Client: What is the target, and where is the site?

Consultant: It is a SatD family protein from an unclassified Mycobacterium, possibly a single domain. The site spans a helix and neighbouring strands and loops.

Client: Here is the target: MARMKLGPSSRATLIGDVVGSRRATDRSKLHGSLAAALRHVAAEAIGPPAFTVGDEFQGSYPTVGSAIDAALTLRLAVGPDIDVRFGIGWGSVTILDAAAGIQDGPGWWTAREAIQHTAEAQRQPGLTQVRTTFRAEA

And the starting two-helix minibinder: MSEKKKKKIKEVKKEIEELLENIKDIFKPFEKGTKGDDEEFEEMVEEYEEKANKALEKISKLEVELLKLLKEQ

How are its mutations judged?

Consultant: Each trial is compared with the reference, the best design so far. All structures and outcomes here are computed, not measured.

Client: Do binder mutations Glu31 to Asp, Glu63 to Gln and Leu67 to Glu strengthen binding?

Consultant: No, predicted binding weakens greatly. Asp31 loses a hydrogen bond to the target's Val64 backbone. The salt bridge to target Arg75 moves from position 63 to 67, which abandons target Leu76. Either loss could matter.

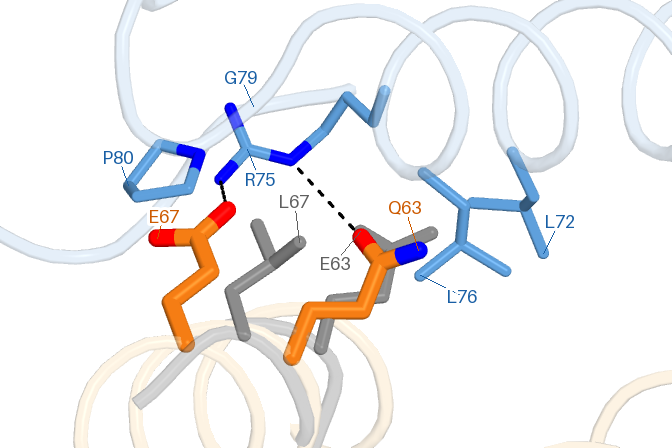
Leu67 to Glu and Glu63 to Gln near target Arg75 and Leu76, with old side chains gray, new ones orange and target residues blue. These views use one predicted model apiece and draw its polar contacts as dashes; only those that persist from model to model count as bonds in the text.

Client: Does the variant with Ile16 to Trp, Asp37 to Val and Leu66 to Tyr retain less affinity?

Consultant: Yes, much less is predicted. Position 16 trades target Leu72 for Leu76, perhaps because tryptophan is too bulky. The other two positions' contacts are unchanged.

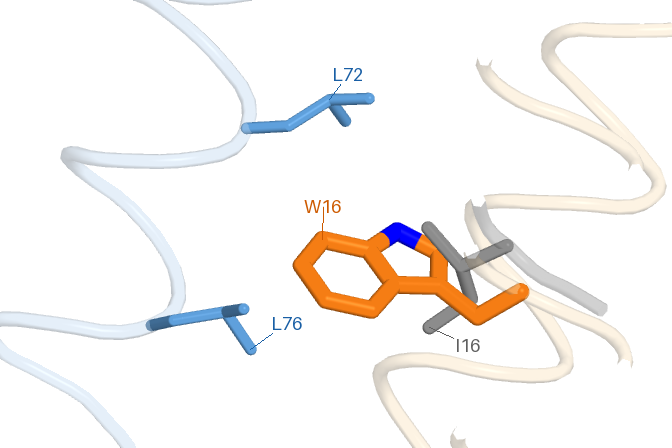
Ile16 to Trp, with target Leu72 and Leu76.

Client: Gain, loss or no change from Lys24 to Ile, Phe41 to Lys, Glu49 to Thr and Lys61 to Ala?

Consultant: Essentially no predicted change. Salt bridges to target Asp69 and Lys5 disappear, along with a hydrogen bond to its Ala136 backbone, so these seem dispensable here.

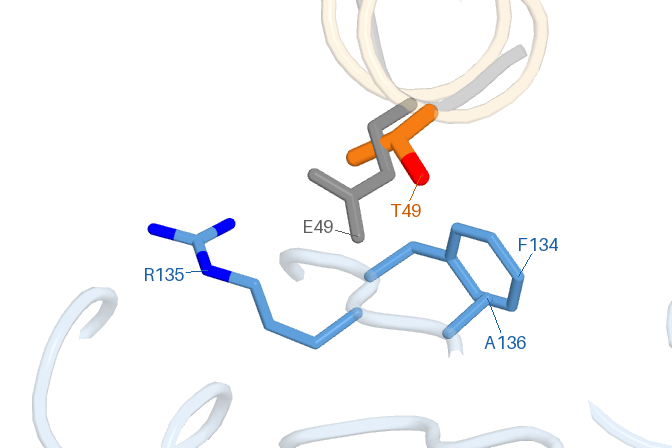
Glu49 to Thr, with target Phe134 and Ala136.

Client: Do Leu20 to Ile, Asp38 to Asn and Leu66 to Phe make a weaker or stronger partner?

Consultant: Weaker, by prediction. Ile20 loses target Ile68, possibly through its different branching, and neutral Asn38 forfeits the salt bridge to target Lys5.

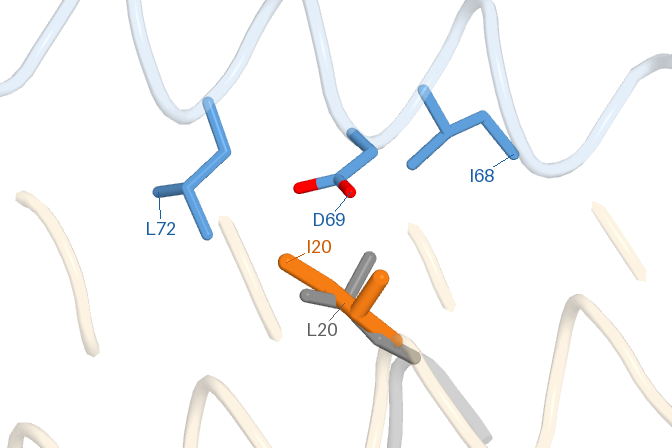
Leu20 to Ile, with target Ile68, Asp69 and Leu72.

Client: Do Glu63 to Ala, Val64 to His, Leu67 to Phe and Lys71 to Arg bring stronger binding?

Consultant: Yes, stronger binding is predicted, and all four enter the reference. Ala63 gives up the salt bridge to target Arg75, but Phe67 adds packing there while keeping leucine's contacts. An aromatic face plausibly suits arginine's flat end, though no mutation is tested alone.

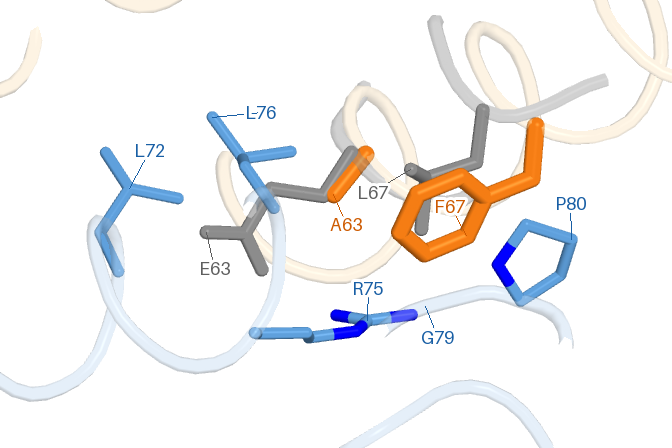
Leu67 to Phe and Glu63 to Ala, with target Arg75, Leu76 and Pro80.

Client: Do Gly33 to Ala, Glu49 to Ser and Ala63 to Lys leave less affinity?

Consultant: Yes, far less in the model. Ser49 loses the bond to target Ala136, but so does the tolerated Thr49. Lys63 may hurt by putting positive charge against target Arg75.

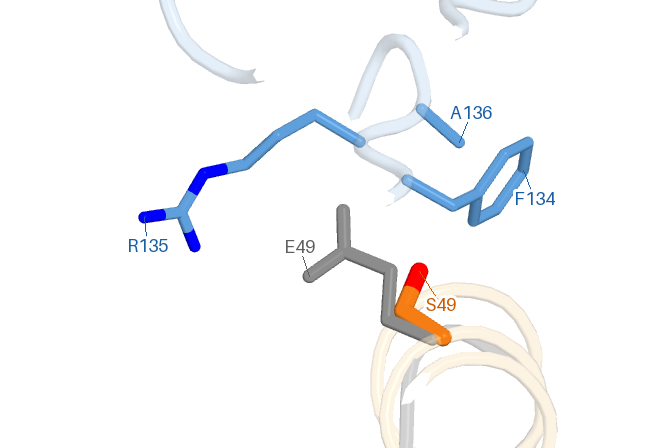
Glu49 to Ser, with target Phe134 and Ala136.

Client: Gain, loss or no change from Val45 to Thr, Leu56 to Pro, Glu57 to Asp and Ala63 to Ile?

Consultant: A large predicted loss, and the binder cannot be placed reliably. Leu56 normally rests against target Ile68, Thr132 and Thr133; proline probably disrupts the binder's second helix there.

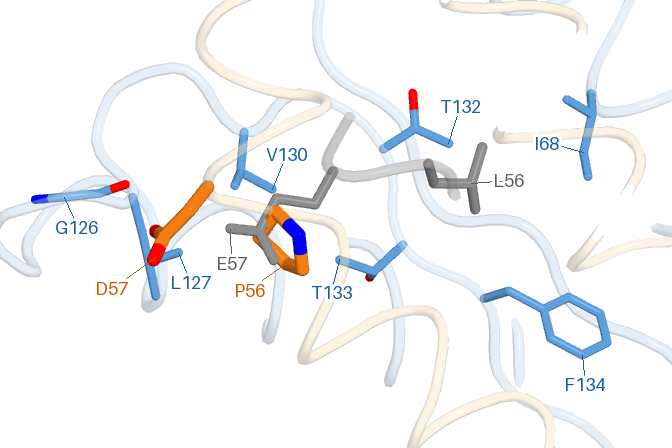
Leu56 to Pro and Glu57 to Asp, overlaid on the reference pose near target Ile68, Val130 and Thr132.

Client: Is the variant with Asp38 to Lys, Glu40 to Asp, Phe41 to Arg and Ala63 to Glu a weaker or stronger partner?

Consultant: Neither, by prediction, so the reference stays. Glu63 restores the salt bridge to target Arg75, while Arg41 trades some packing for a hydrogen bond to the target's Glu137 backbone.

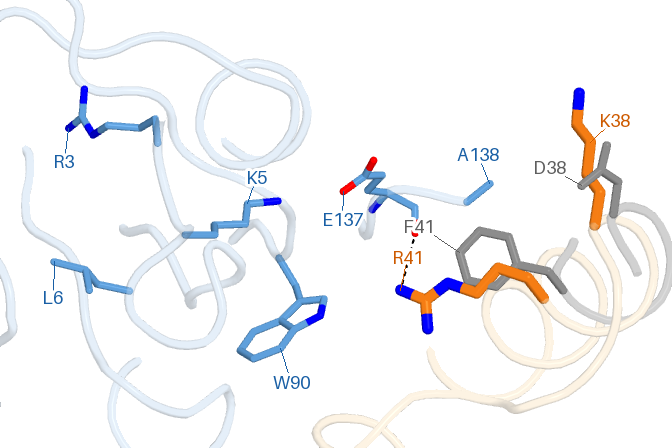
Phe41 to Arg and Asp38 to Lys, with target Lys5, Glu137 and Ala138.

Client: Do Phe30 to Ile, Thr34 to Glu, Glu49 to Asp and Leu56 to Gln bring stronger binding?

Consultant: No, modelled binding is much weaker. Ile30 keeps only target Trp90 from a broad hydrophobic patch, polar Gln56 leaves target Ile68, and Asp49 hardly reaches its partners. Lost packing is a likely cause.

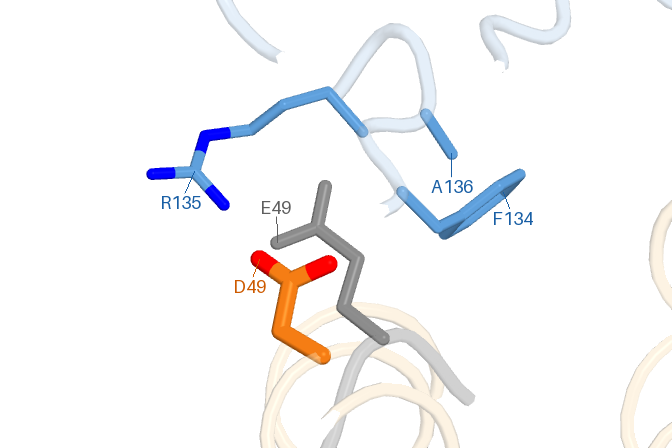
Glu49 to Asp, with target Phe134, Arg135 and Ala136.

Client: Is less affinity retained with Phe30 to Leu, Asn53 to Leu and Phe67 to Ser?

Consultant: Yes, less is expected. Leucine's side chain cannot replace Asn53's hydrogen bond to the target's Phe134 backbone. Ser67 loses target Arg75 and Leu76, and Leu30 loses target Leu6 and Ala136.

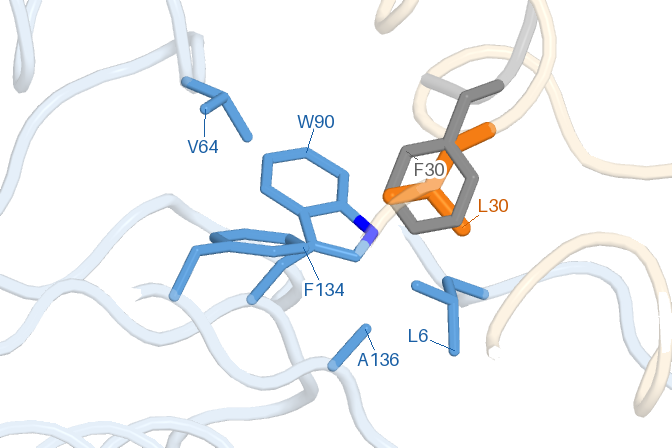
Phe30 to Leu, with target Trp90 and Phe134.

Client: Gain, loss or no change from Leu20 to Asn, Thr34 to Tyr, Val45 to Asn and Ala63 to Tyr?

Consultant: A large computed loss. The binder shifts, Asn20 leaves target Ile68 while bonding to Asp69, and Asn45 leaves target Ala136. Polar amides probably suit those nonpolar spots poorly.

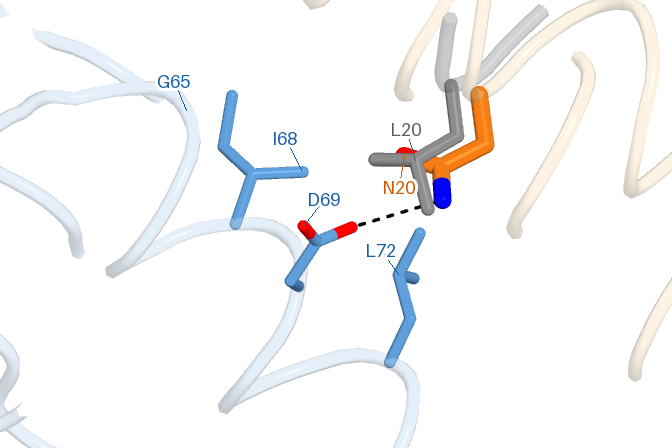
Leu20 to Asn, with target Ile68 and Asp69.

Client: Do Thr34 to Ser, Ala52 to Leu, Lys61 to Glu and Phe67 to Gln give a weaker or stronger partner?

Consultant: Weaker, the prediction suggests. Gln67 keeps only target Pro80 of the ring's partners, a plausible cause. Glu61 loses target Gln129, but so does the tolerated Ala61.

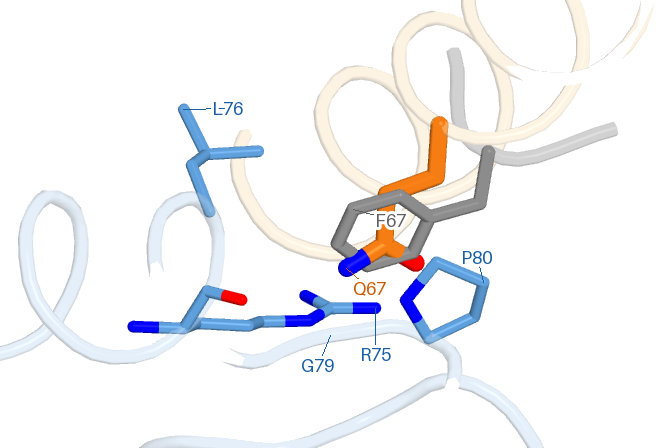
Phe67 to Gln, with target Arg75, Leu76 and Pro80.

Client: Do Lys24 to Tyr, Ala52 to Val, Ile59 to Val and Ala63 to Ser strengthen binding?

Consultant: No, modelled binding weakens sharply. Tyr24 loses the salt bridge to target Asp69, a loss tolerated earlier, and both valines keep their partners. The contacts offer no clear explanation.

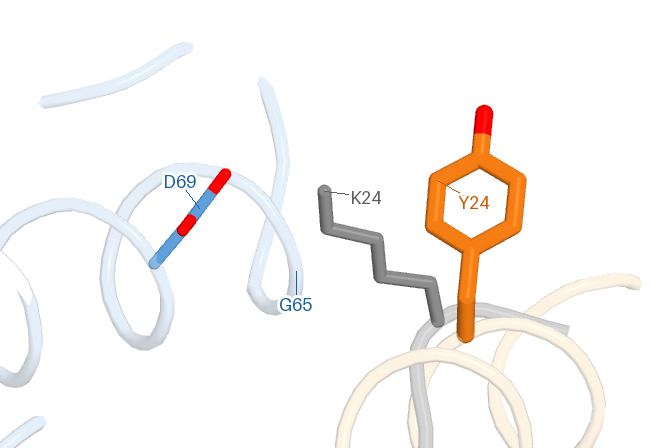
Lys24 to Tyr, with target Gly65 and Asp69.

Client: Do Ile16 to Val, Leu56 to Phe and Phe67 to Gln leave less affinity?

Consultant: Yes, far less is predicted. Val16 only grazes target Leu72, and Gln67 loses target Leu76. Phe56 adds target Phe134 to its contacts, but may crowd the interface.

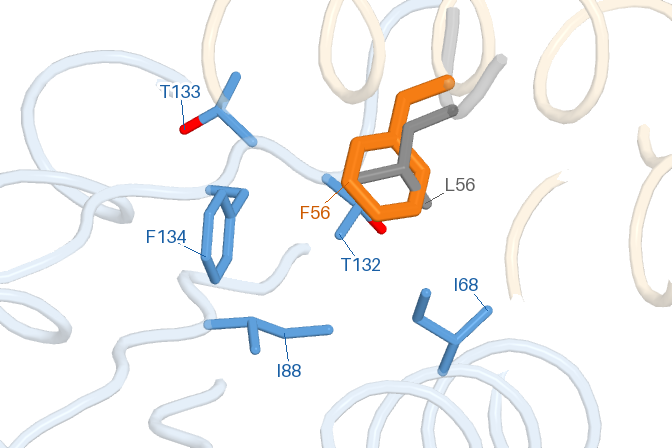
Leu56 to Phe, with target Ile68, Thr132 and Phe134.

Client: Gain, loss or no change from Leu20 to Met, Phe27 to Val and Lys35 to Ile?

Consultant: No appreciable change is predicted, so none is kept. Met20 holds target Ile68 and adds Leu72, perhaps offsetting Val27's loss of target Phe134.

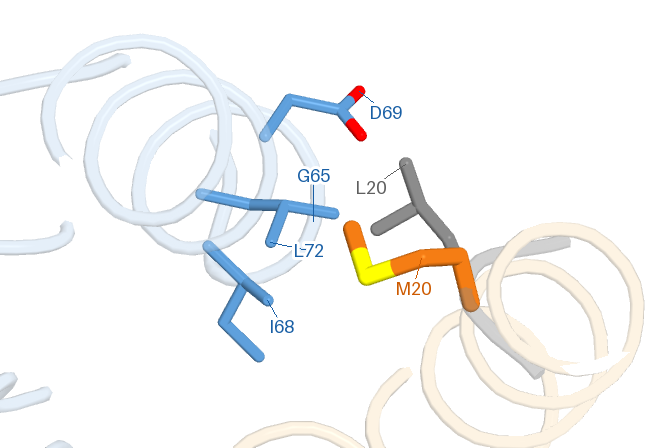
Leu20 to Met, with target Ile68 and Leu72.

Client: Weaker or stronger with Phe30 to Ala, Phe41 to Arg and Ser60 to Asn?

Consultant: Much weaker, as computed. Positions 30 and 41 lose steady contact, and Asn60 swaps a hydrogen bond to the target's Arg131 backbone for one to its Arg75. Removing the ring that rests on target Trp90 probably contributes.

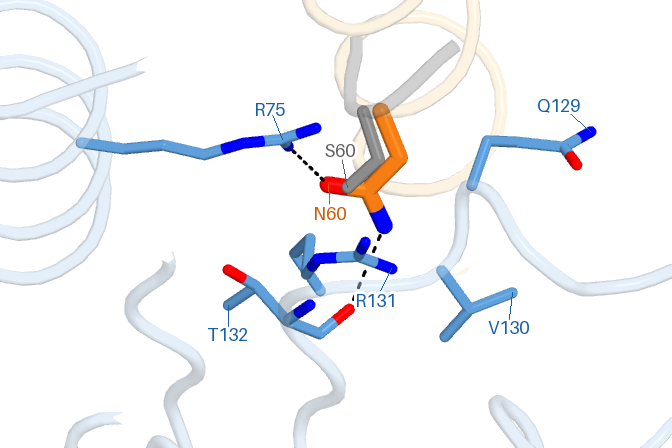
Ser60 to Asn, with target Arg75 and Arg131.

Client: Do Phe27 to Met, Phe41 to Gln and Leu56 to Trp bring stronger binding?

Consultant: No, predicted binding weakens. Met27 keeps its partners, Gln41 disengages, and Trp56 trades target Thr133 for Ile88, perhaps fitting less well than leucine.

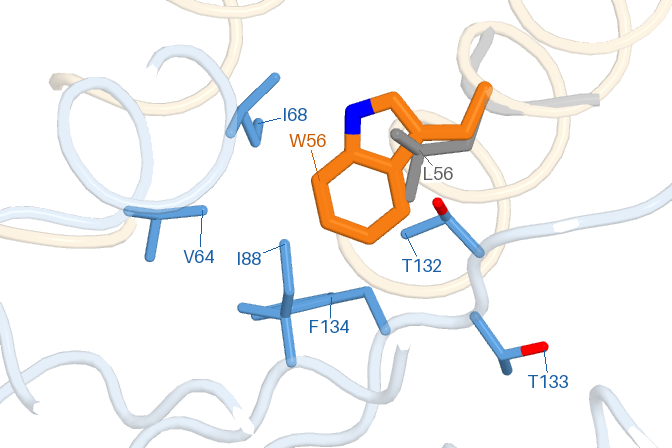
Leu56 to Trp, with target Ile68, Ile88 and Thr133.

Client: Does the variant with Ile16 to Leu, Lys35 to Pro and Phe41 to Arg retain less affinity?

Consultant: No, it is predicted to hold more, and all three are kept. Leu16 still meets target Leu72, and Arg41 trades some packing for a hydrogen bond to the target's Ala138 backbone. Pro35 loses target Met4 but may stiffen the binder's loop. Their contributions cannot be separated.

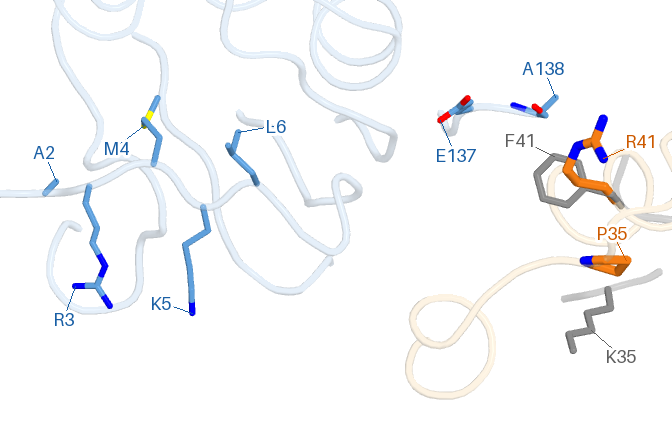
Phe41 to Arg and Lys35 to Pro, with target Met4 and Ala138.

Client: Which design is best overall?

Consultant: That one, predicted to bind far better than the start. It carries Leu16, Pro35, Arg41, Ala63, His64, Phe67 and Arg71: MSEKKKKKIKEVKKELEELLENIKDIFKPFEKGTPGDDEEREEMVEEYEEKANKALEKISKLAHELFKLLREQ

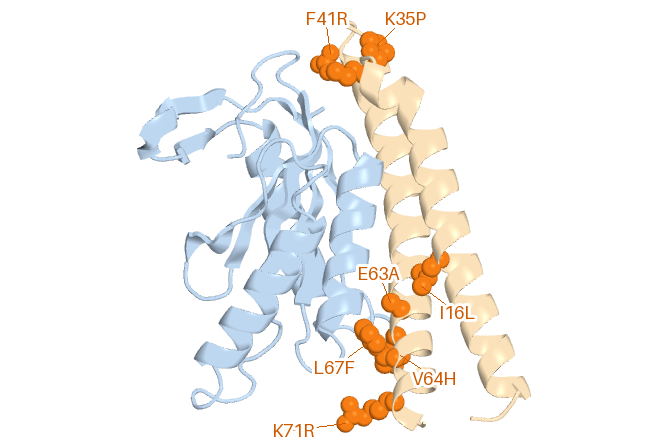
The final complex, target pale blue and binder pale orange, with side chains differing from the start as orange spheres.

Client: What does this target want from a binder?

Consultant: Although grouped mutations blur individual roles, the predictions favor hydrophobic side chains of fitting size. Binder positions 16, 20 and 56 suit leucine-sized residues against target Ile68 and Leu72. Phenylalanine suits position 30, against target Trp90, and position 67, against target Arg75, Leu76 and Pro80. The favored designs also keep hydrogen bonds from binder Glu31, Asn53 and Ser60 to the target's backbone, with alanine or glutamate acceptable at 63.

The predictions argue against shrinking the binder's rings at 30 and 67, polar residues at 20 or 56, tryptophan at 16, aromatics or proline at 56, and positive charge at 63.